The target is a bacterial VapC family toxin from a type II toxin-antitoxin system.

Target sequence: MKPVVVVDASVAIKWFVSESPDDGDTEEALDLLRAYRDDRLEFYQPPIWRAEVLAVLSRIVPDKVEQHTWKLLAFDYNEASGSALYLRAVQLSIQLGHHLFDTIYHASALSHPSATLITADEKFRIKAESLGRVLSLKRWREIYS

Starting antibody Fv, with each chain numbered sequentially (H: marks heavy-chain residues, L: light-chain residues, and target residues have no prefix): VH: QVQLQESGAELVRPGASVKLSCKASGYTFTLFWMNWVKQRPGQGLEWIGNIEPLGGSTNYNQKFKDKATLTVDKSSNTAYIQLSSPTSEDSAVYYCTRDNGYVDYWGQGTTLTVSA VL: DIQLTQSPALMSASPGEKVTMTCSASSSVVAVYWYQQKPRSSPKPWIYLTKDLASGVPARFSGSGSGTSYSLTISSMEAEDAATYYCQQQFSLPFTFGGGTKLELK

Predicted complex (target, then binder):
């Protein structure tokens, strides 16, 4: 009944570091977080998602990262897992010429019957577009409203 | 060059189990769910179910859960639908389809006729 | 199960006429997909994510809608547009198709 999305670090970081003047799509990211909080969609995430987000936040906002850690730990989501996830991520990495730490998010979406990856990484989105199950953060509200 | 080549037309007697095939080429078979869709003559489209070819996970429309069994053979890039105990209601065209977040490629369809 | 109801089941249009057909969902969906099918042929992808035209689809086609109400529009009917059009959702299992709208050339 609820839509299922995969959210990569490029989107999740905007929830915590929204003050950058060059950080486009901040309202789109915040509306996505509101949709999750309002139980209008579910997250489906690879195992490394929390660690990747926190690694970035530790570098850019070390003075706030502890409170952000508690907020991120409070997220309730289903976890993509198993050998098929990693095999698919490897296949995507080779086919797209892109590193595995990004392709695992797309693999998570492709391993689910109806999930879509929402990403702010336009270079990756363009590479992955023909394989489907990927949508720009710029367009998510247009499609998911 | 994505192609979904389905098996040829089948004529079967009621009760004689039948297995239809869909050979995929031109893409990495294990990256995409494969759907099966039924179309009776002059009727609309019915989603039967899908299969995830790498791990073998399936989802079935409840209407077909006791009728259809979906399998794959990864080594030959082939998806299968097996129909148990066919009746005249099972006479239809059966399509395999690639799932790209929507159905982006369709096989040519296999006509199944279950004789009276 | 999310039921998709297409209206009308059958319609005719003369060349140059504007054509609109609808797809109504029994509960909210994120988007719908549209397929065109001609006799003795497989369906073809036509519109995805409610409004994005598939490759090779003429610009006279458009899609719109949200929630439970969706439509496909042809701004100016051409003879080649005579076909059956199906809407589909695949955001909630089981995936479902509408019953189709048969568009005939008048």
């Amino acid at each position: 009944m609820k839509p299922v999305v995969v959210v990569d670090a490029s989107v999740a970081i905007k929830w915590f570091v929204s003050e950058s003047p060059d950080d486009g799509d901040t309202e789109e990211a915040l509306d996505l977080l509101r949709a999750y909080r309002d139980d209008r969609l579910e997250f489906y995430q690879p195992p490394i998602w929390r660690a990747e987000v926190l690694a970035v936040l530790s570098r850019i906002v070390p003075d706030k990262v502890e409170q952000h850690t508690w907020k991120l730990l409070a997220f309730d989501y289903n976890e993509a897992s198993g050998s098929a996830l990693y095999l698919r991520a490897v296949q995507l990495s080779i086919q797209l010429g892109h590193h595995l730490f990004d392709t695992i998010y797309h693999a998570s979406a492709l391993s689910h019957p109806s999930a879509t990856l929402i990403t702010a990484d336009e270079k990756f989105r363009i590479k992955a577009e023909s394989l489907g199950r990927v949508l720009s953060l710029k367009r998510w509200r247009e499609i998911y409203s | 060059q994505v192609q979904l080549q389905e098996s040829g037309a089948e004529l079967v007697r009621p009760g004689a189990s039948v297995k239809l095939s869909c050979k995929a080429s031109g893409y990495t078979f294990t990256l995409f769910w494969m759907n099966w869709v039924k179309q009776r003559p002059g009727q609309g489209l019915e989603w039967i179910g899908n299969i995830e070819p790498l791990g073998g996970s399936t989802n079935y429309n409840q209407k077909f859960k006791d009728k259809a069994t979906l399998t794959v053979d990864k080594s030959s890039n082939t998806a299968y639908i097996q129909l148990s105990s066919p009746t005249s209601e099972d006479s239809a065209v059966y399509y395999c389809t690639r799932d790209n977040g929507y159905v982006d490629y369709w096989g040519q369809g296999t006509t199944l006729t279950v004789s009276a | 199960d999310i039921q998709l109801t297409q209206s009308p089941a059958l319609m005719s249009a003369s060349p140059g006429e504007k054509v609109t057909m609808t797809c109504s969902a029994s509960s909210s969906v994120v988007a719908v997909y549209w397929y065109q099918q001609k006799p003795r042929s497989s369906p073809k992808p036509w519109i995805y994510l409610t409004k994005d035209l598939a490759s090779g689809v003429p610009a006279r086609f458009s899609g719109s809608g949200s929630g439970t109400s969706y439509s496909l529009t042809i701004s100016s009917m051409e003879a080649e547009d005579a076909a059956t059009y199906y809407c589909q959702q695949q955001f909630s299992l089981p995936f479902t198709f509408g019953g189709g709208t048969k568009l005939e050339l008048k």

All structures and gains or losses in binding described here are computed predictions that no measurement has confirmed.

The first candidate carries L:Q90P in CDR-L3, where the glutamine only grazes S114. It underperforms the starting design in silico. The proline is just as marginal a contact, although H:L31 gains a backbone hydrogen bond to R88 and H:N59 now meets P113. These contacts do not explain the decline, but proline may constrain the loop unfavorably. The starting design remains the current lead.

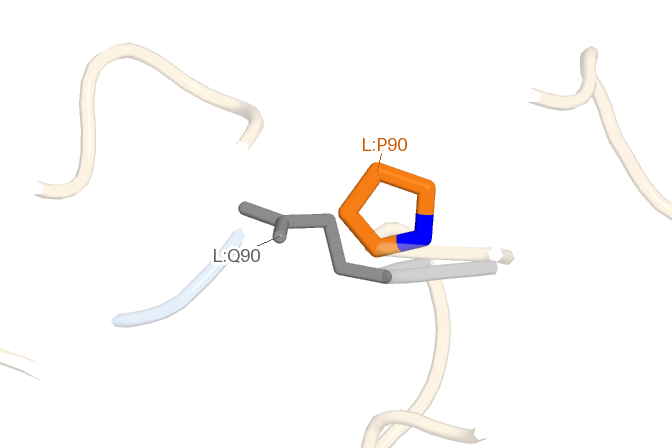
Close-up of L:Q90P, with no target residue near enough to draw; in these views the old side chain is gray, the new one orange and target residues blue. Here and below, any dashes link polar atoms that lie close in one sampled model; the description keeps to bonds found in a majority of the models.

L:L49E replaces a CDR-L2 leucine that rests against I143. In silico, this candidate underperforms the current lead by a wide margin. The glutamate cannot be placed reliably, so its contacts are unknown. A charged group is probably a poor partner for the hydrocarbon side chain of I143.

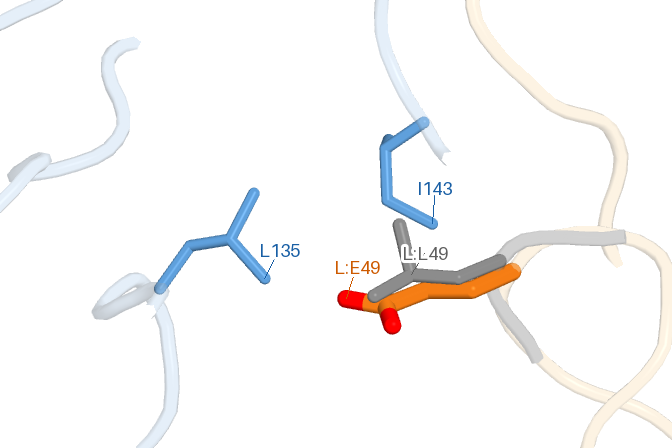
L:L49E shown with target residues L135 and I143.

In CDR-L1, L:A31I enlarges an alanine that lightly brushes I143. The candidate underperforms heavily in silico and yields no dependable binding pose. One possibility is that the site has too little room for a branched side chain, even a hydrophobic one.

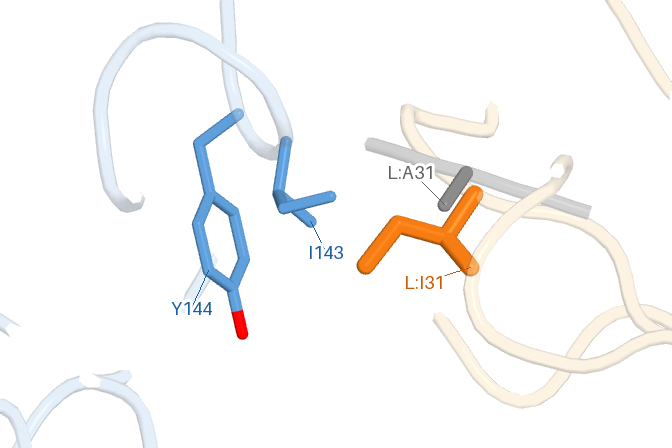
L:A31I shown with target residues I143 and Y144.

H:G101R adds a long, positive side chain to a CDR-H3 glycine at the fringe of R133. The result underperforms in silico. The arginine lies against S114 and hydrogen-bonds to its backbone and to T116, while H:N100 trades a hydrogen bond to G132 for one to R133. The new charge sits close to the like charge of R133, and the loop may also depend on the small size and flexibility of glycine.

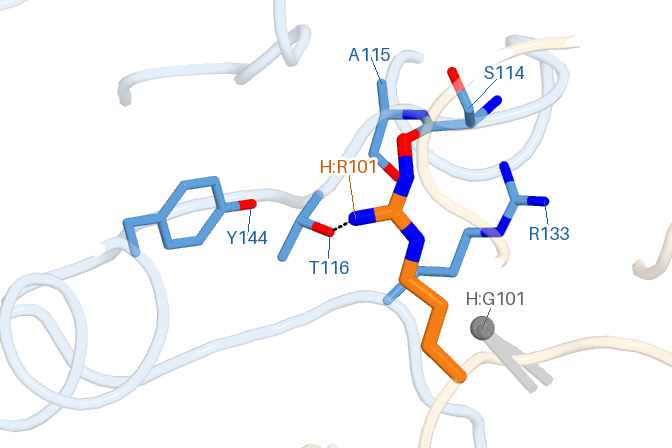
H:G101R shown with target residues S114, A115, T116, R133 and Y144.

H:E52D shortens the CDR-H2 glutamate that forms a salt bridge with R88, on a target helix. This candidate outperforms in silico and becomes the current lead. Aspartate preserves the bridge, though H:L31 no longer leans on R88, nor H:W33 on S111. With one fewer rotatable bond, the shorter acid may hold the same charge pair at a lower cost in flexibility.

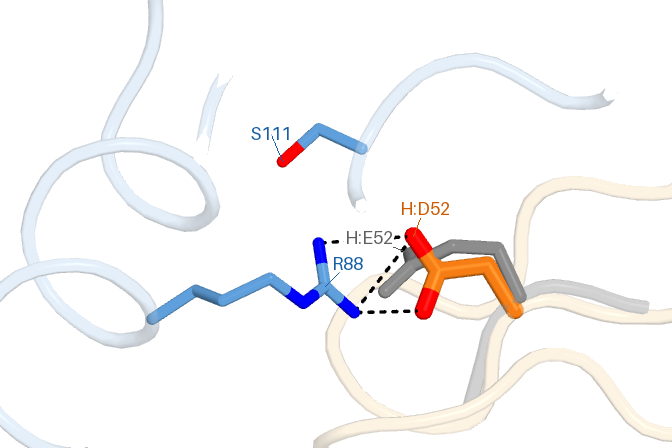
H:E52D shown with target residues R88 and S111.

L:L49F puts an aromatic ring in place of the leucine that contacts I143. Against the new lead, it underperforms in silico. Phenylalanine still reaches I143 but finds no additional partner. Being nonpolar is apparently not enough, and the shape of leucine may fit better.

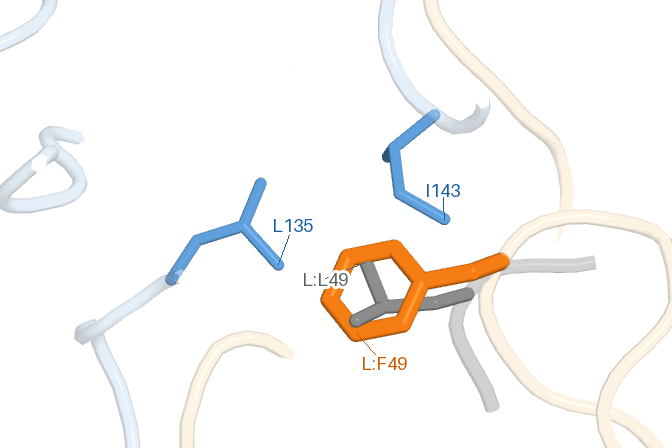
L:L49F shown with target residues L135 and I143.

H:L54E alters a CDR-H2 leucine nestled against A84, L87 and R88. The candidate underperforms badly in silico, and its pose is too uncertain to assign contacts. An acid near R88 might seem attractive, but A84 and L87 offer a nonpolar surface, where shedding the water around a carboxylate is likely to be costly.

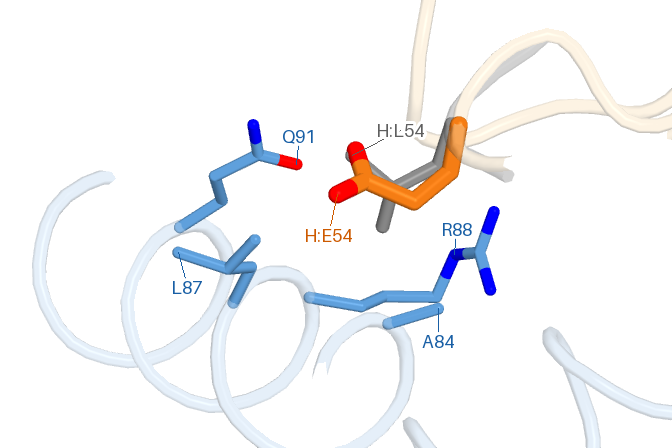
H:L54E laid onto the earlier design's pose, with target residues A84, L87, R88 and Q91.

L:D52N swaps an acid for an amide at the CDR-L2 position that pairs with R139. In silico, it underperforms the current lead severely. Asparagine keeps no stable contact with the target, and H:L31 also loses its packing against Q91. Because the two side chains are nearly the same size, the missing charge is the likely cause.

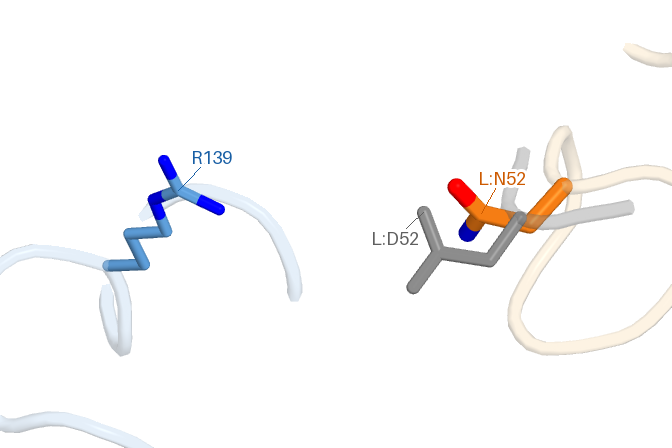
L:D52N shown with target residue R139.

H:W33L replaces the CDR-H1 tryptophan that hydrogen-bonds to the backbone of L110 and lies against H112 and P113. This candidate underperforms by a large margin in silico. Leucine only skims those residues, although H:L31 gains a backbone hydrogen bond to R88. Tryptophan offers both a broad ring and an NH donor, and losing them together probably accounts for the drop.

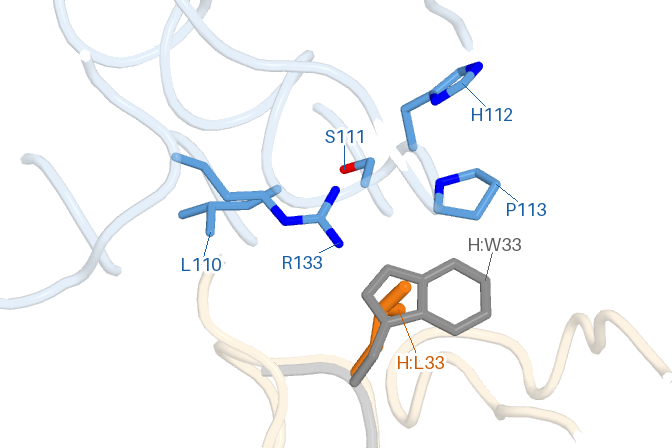
H:W33L shown with target residues L110, S111, H112, P113 and R133.

L:L49D places a short acid at the position where leucine meets I143. It strongly underperforms in silico. Aspartate still touches I143, but presumably covers it poorly and pays a penalty for burying its charge. Leucine thus fares better than either acid or the larger ring, which suggests that both polarity and shape matter here.

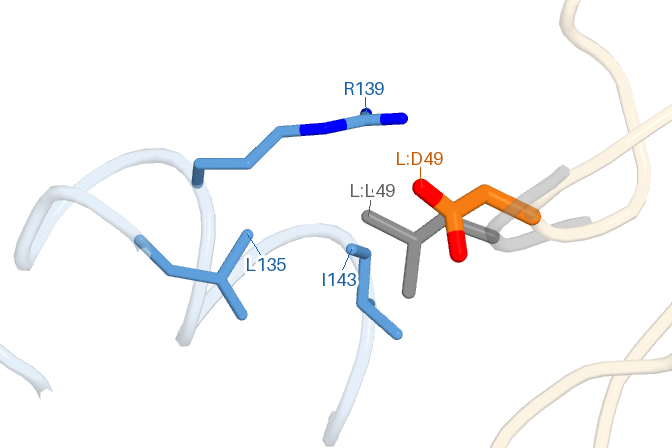
L:L49D shown with target residues L135, R139 and I143.

H:D99Q neutralizes the CDR-H3 aspartate that forms a salt bridge with R133. The candidate outperforms in silico and takes over as the current lead, retaining H:E52D. Glutamine makes no lasting target contact, yet CDR-H1 engages more fully: H:L31 gains a backbone hydrogen bond to R88, H:F32 reaches L110, and H:W33 regains S111. Releasing the bridge may let the neighboring loop settle more closely onto the target.

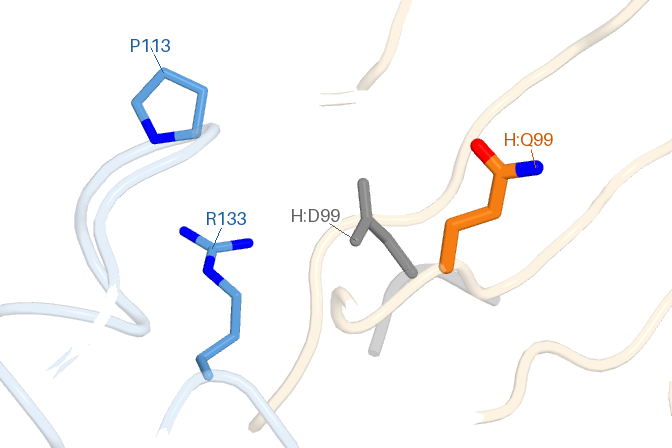
H:D99Q shown with target residues P113 and R133.

L:S92F introduces a large ring in CDR-L3, where serine has only a glancing contact with M1. In silico it outperforms the current lead, and the replacement is carried forward. Phenylalanine spreads across M1, K2 and P3, and the framework residue L:I2 also meets M1. The ring probably buries nonpolar surface at the target's N-terminus that serine leaves exposed.

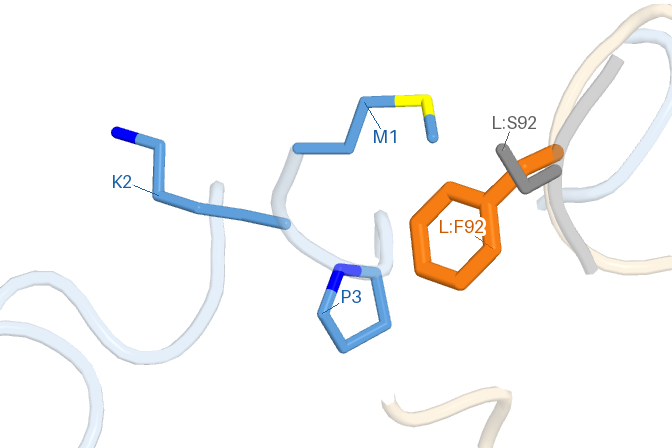
L:S92F shown with target residues M1, K2 and P3.

H:T28I replaces a CDR-H1 threonine that hydrogen-bonds to Q95. The candidate performs about level with the current lead in silico and is not adopted. Isoleucine rests against Q95 instead, so the added packing may roughly offset the lost hydrogen bond.

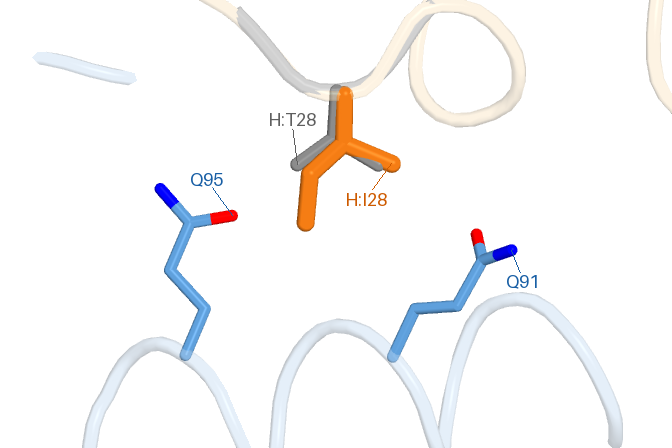
H:T28I shown with target residues Q91 and Q95.

H:G101E puts an acid on the CDR-H3 glycine that sits at the edge of R133. It underperforms the current lead in silico. Glutamate contacts G132 and R133 and hydrogen-bonds to the R133 backbone, while H:Q99 gains a hydrogen bond to the P113 backbone. However, H:F32 loses L110, H:N100 loses its backbone bond with R133, and H:Y102 loses S130. Since both charges fare worse than glycine, the likelier problem is that a long side chain disturbs the loop.

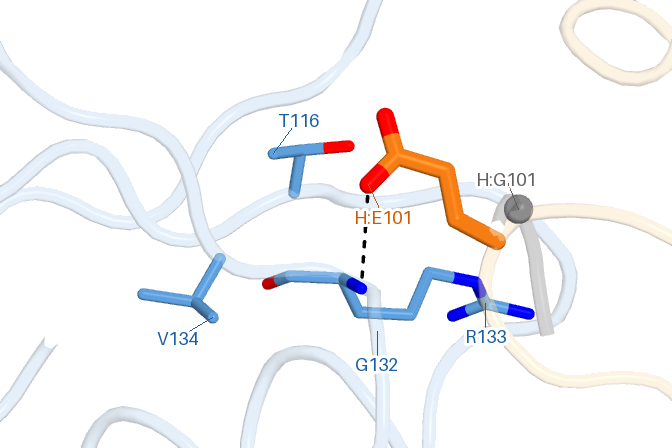
H:G101E shown with target residues T116, G132, R133 and V134.

The best design combines H:E52D, H:D99Q and L:S92F. It far outperforms the starting design in silico, and its interface is predicted with confidence.

Final sequence: VH: QVQLQESGAELVRPGASVKLSCKASGYTFTLFWMNWVKQRPGQGLEWIGNIDPLGGSTNYNQKFKDKATLTVDKSSNTAYIQLSSPTSEDSAVYYCTRQNGYVDYWGQGTTLTVSA VL: DIQLTQSPALMSASPGEKVTMTCSASSSVVAVYWYQQKPRSSPKPWIYLTKDLASGVPARFSGSGSGTSYSLTISSMEAEDAATYYCQQQFFLPFTFGGGTKLELK

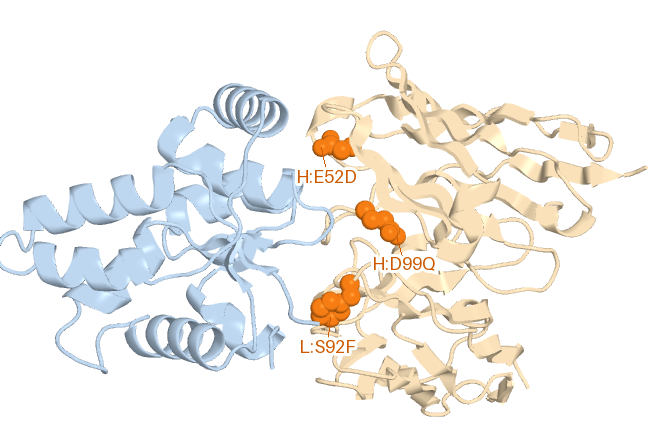
The whole final complex, with the target pale blue, the binder pale orange and the side chains that differ from the start as orange spheres.

Against this target, the predictions favor well-fitted nonpolar side chains alongside selected salt bridges. On the heavy chain, they favor tryptophan at H:33 for the stretch from L110 to P113, leucine at H:54 for A84, L87 and R88, and a short acid at H:52 for R88. Neutral glutamine is preferred to aspartate at H:99, despite the loss of the R133 bridge, and H:28 accepts either threonine or isoleucine. On the light chain, they favor leucine at L:49 against I143, aspartate at L:52 opposite R139, and phenylalanine at L:92 over M1, K2 and P3. The modelled interface also draws on H:T30, H:L31, H:F32, H:N100, L:V30 and L:K51, none of which is varied here.

The predictions argue against acids at L:49 or H:54, neutralizing L:D52, and shrinking H:W33. They also disfavor extra bulk at L:31 or L:49, proline at L:90, and long charged side chains in place of H:G101, even when these add contacts of their own.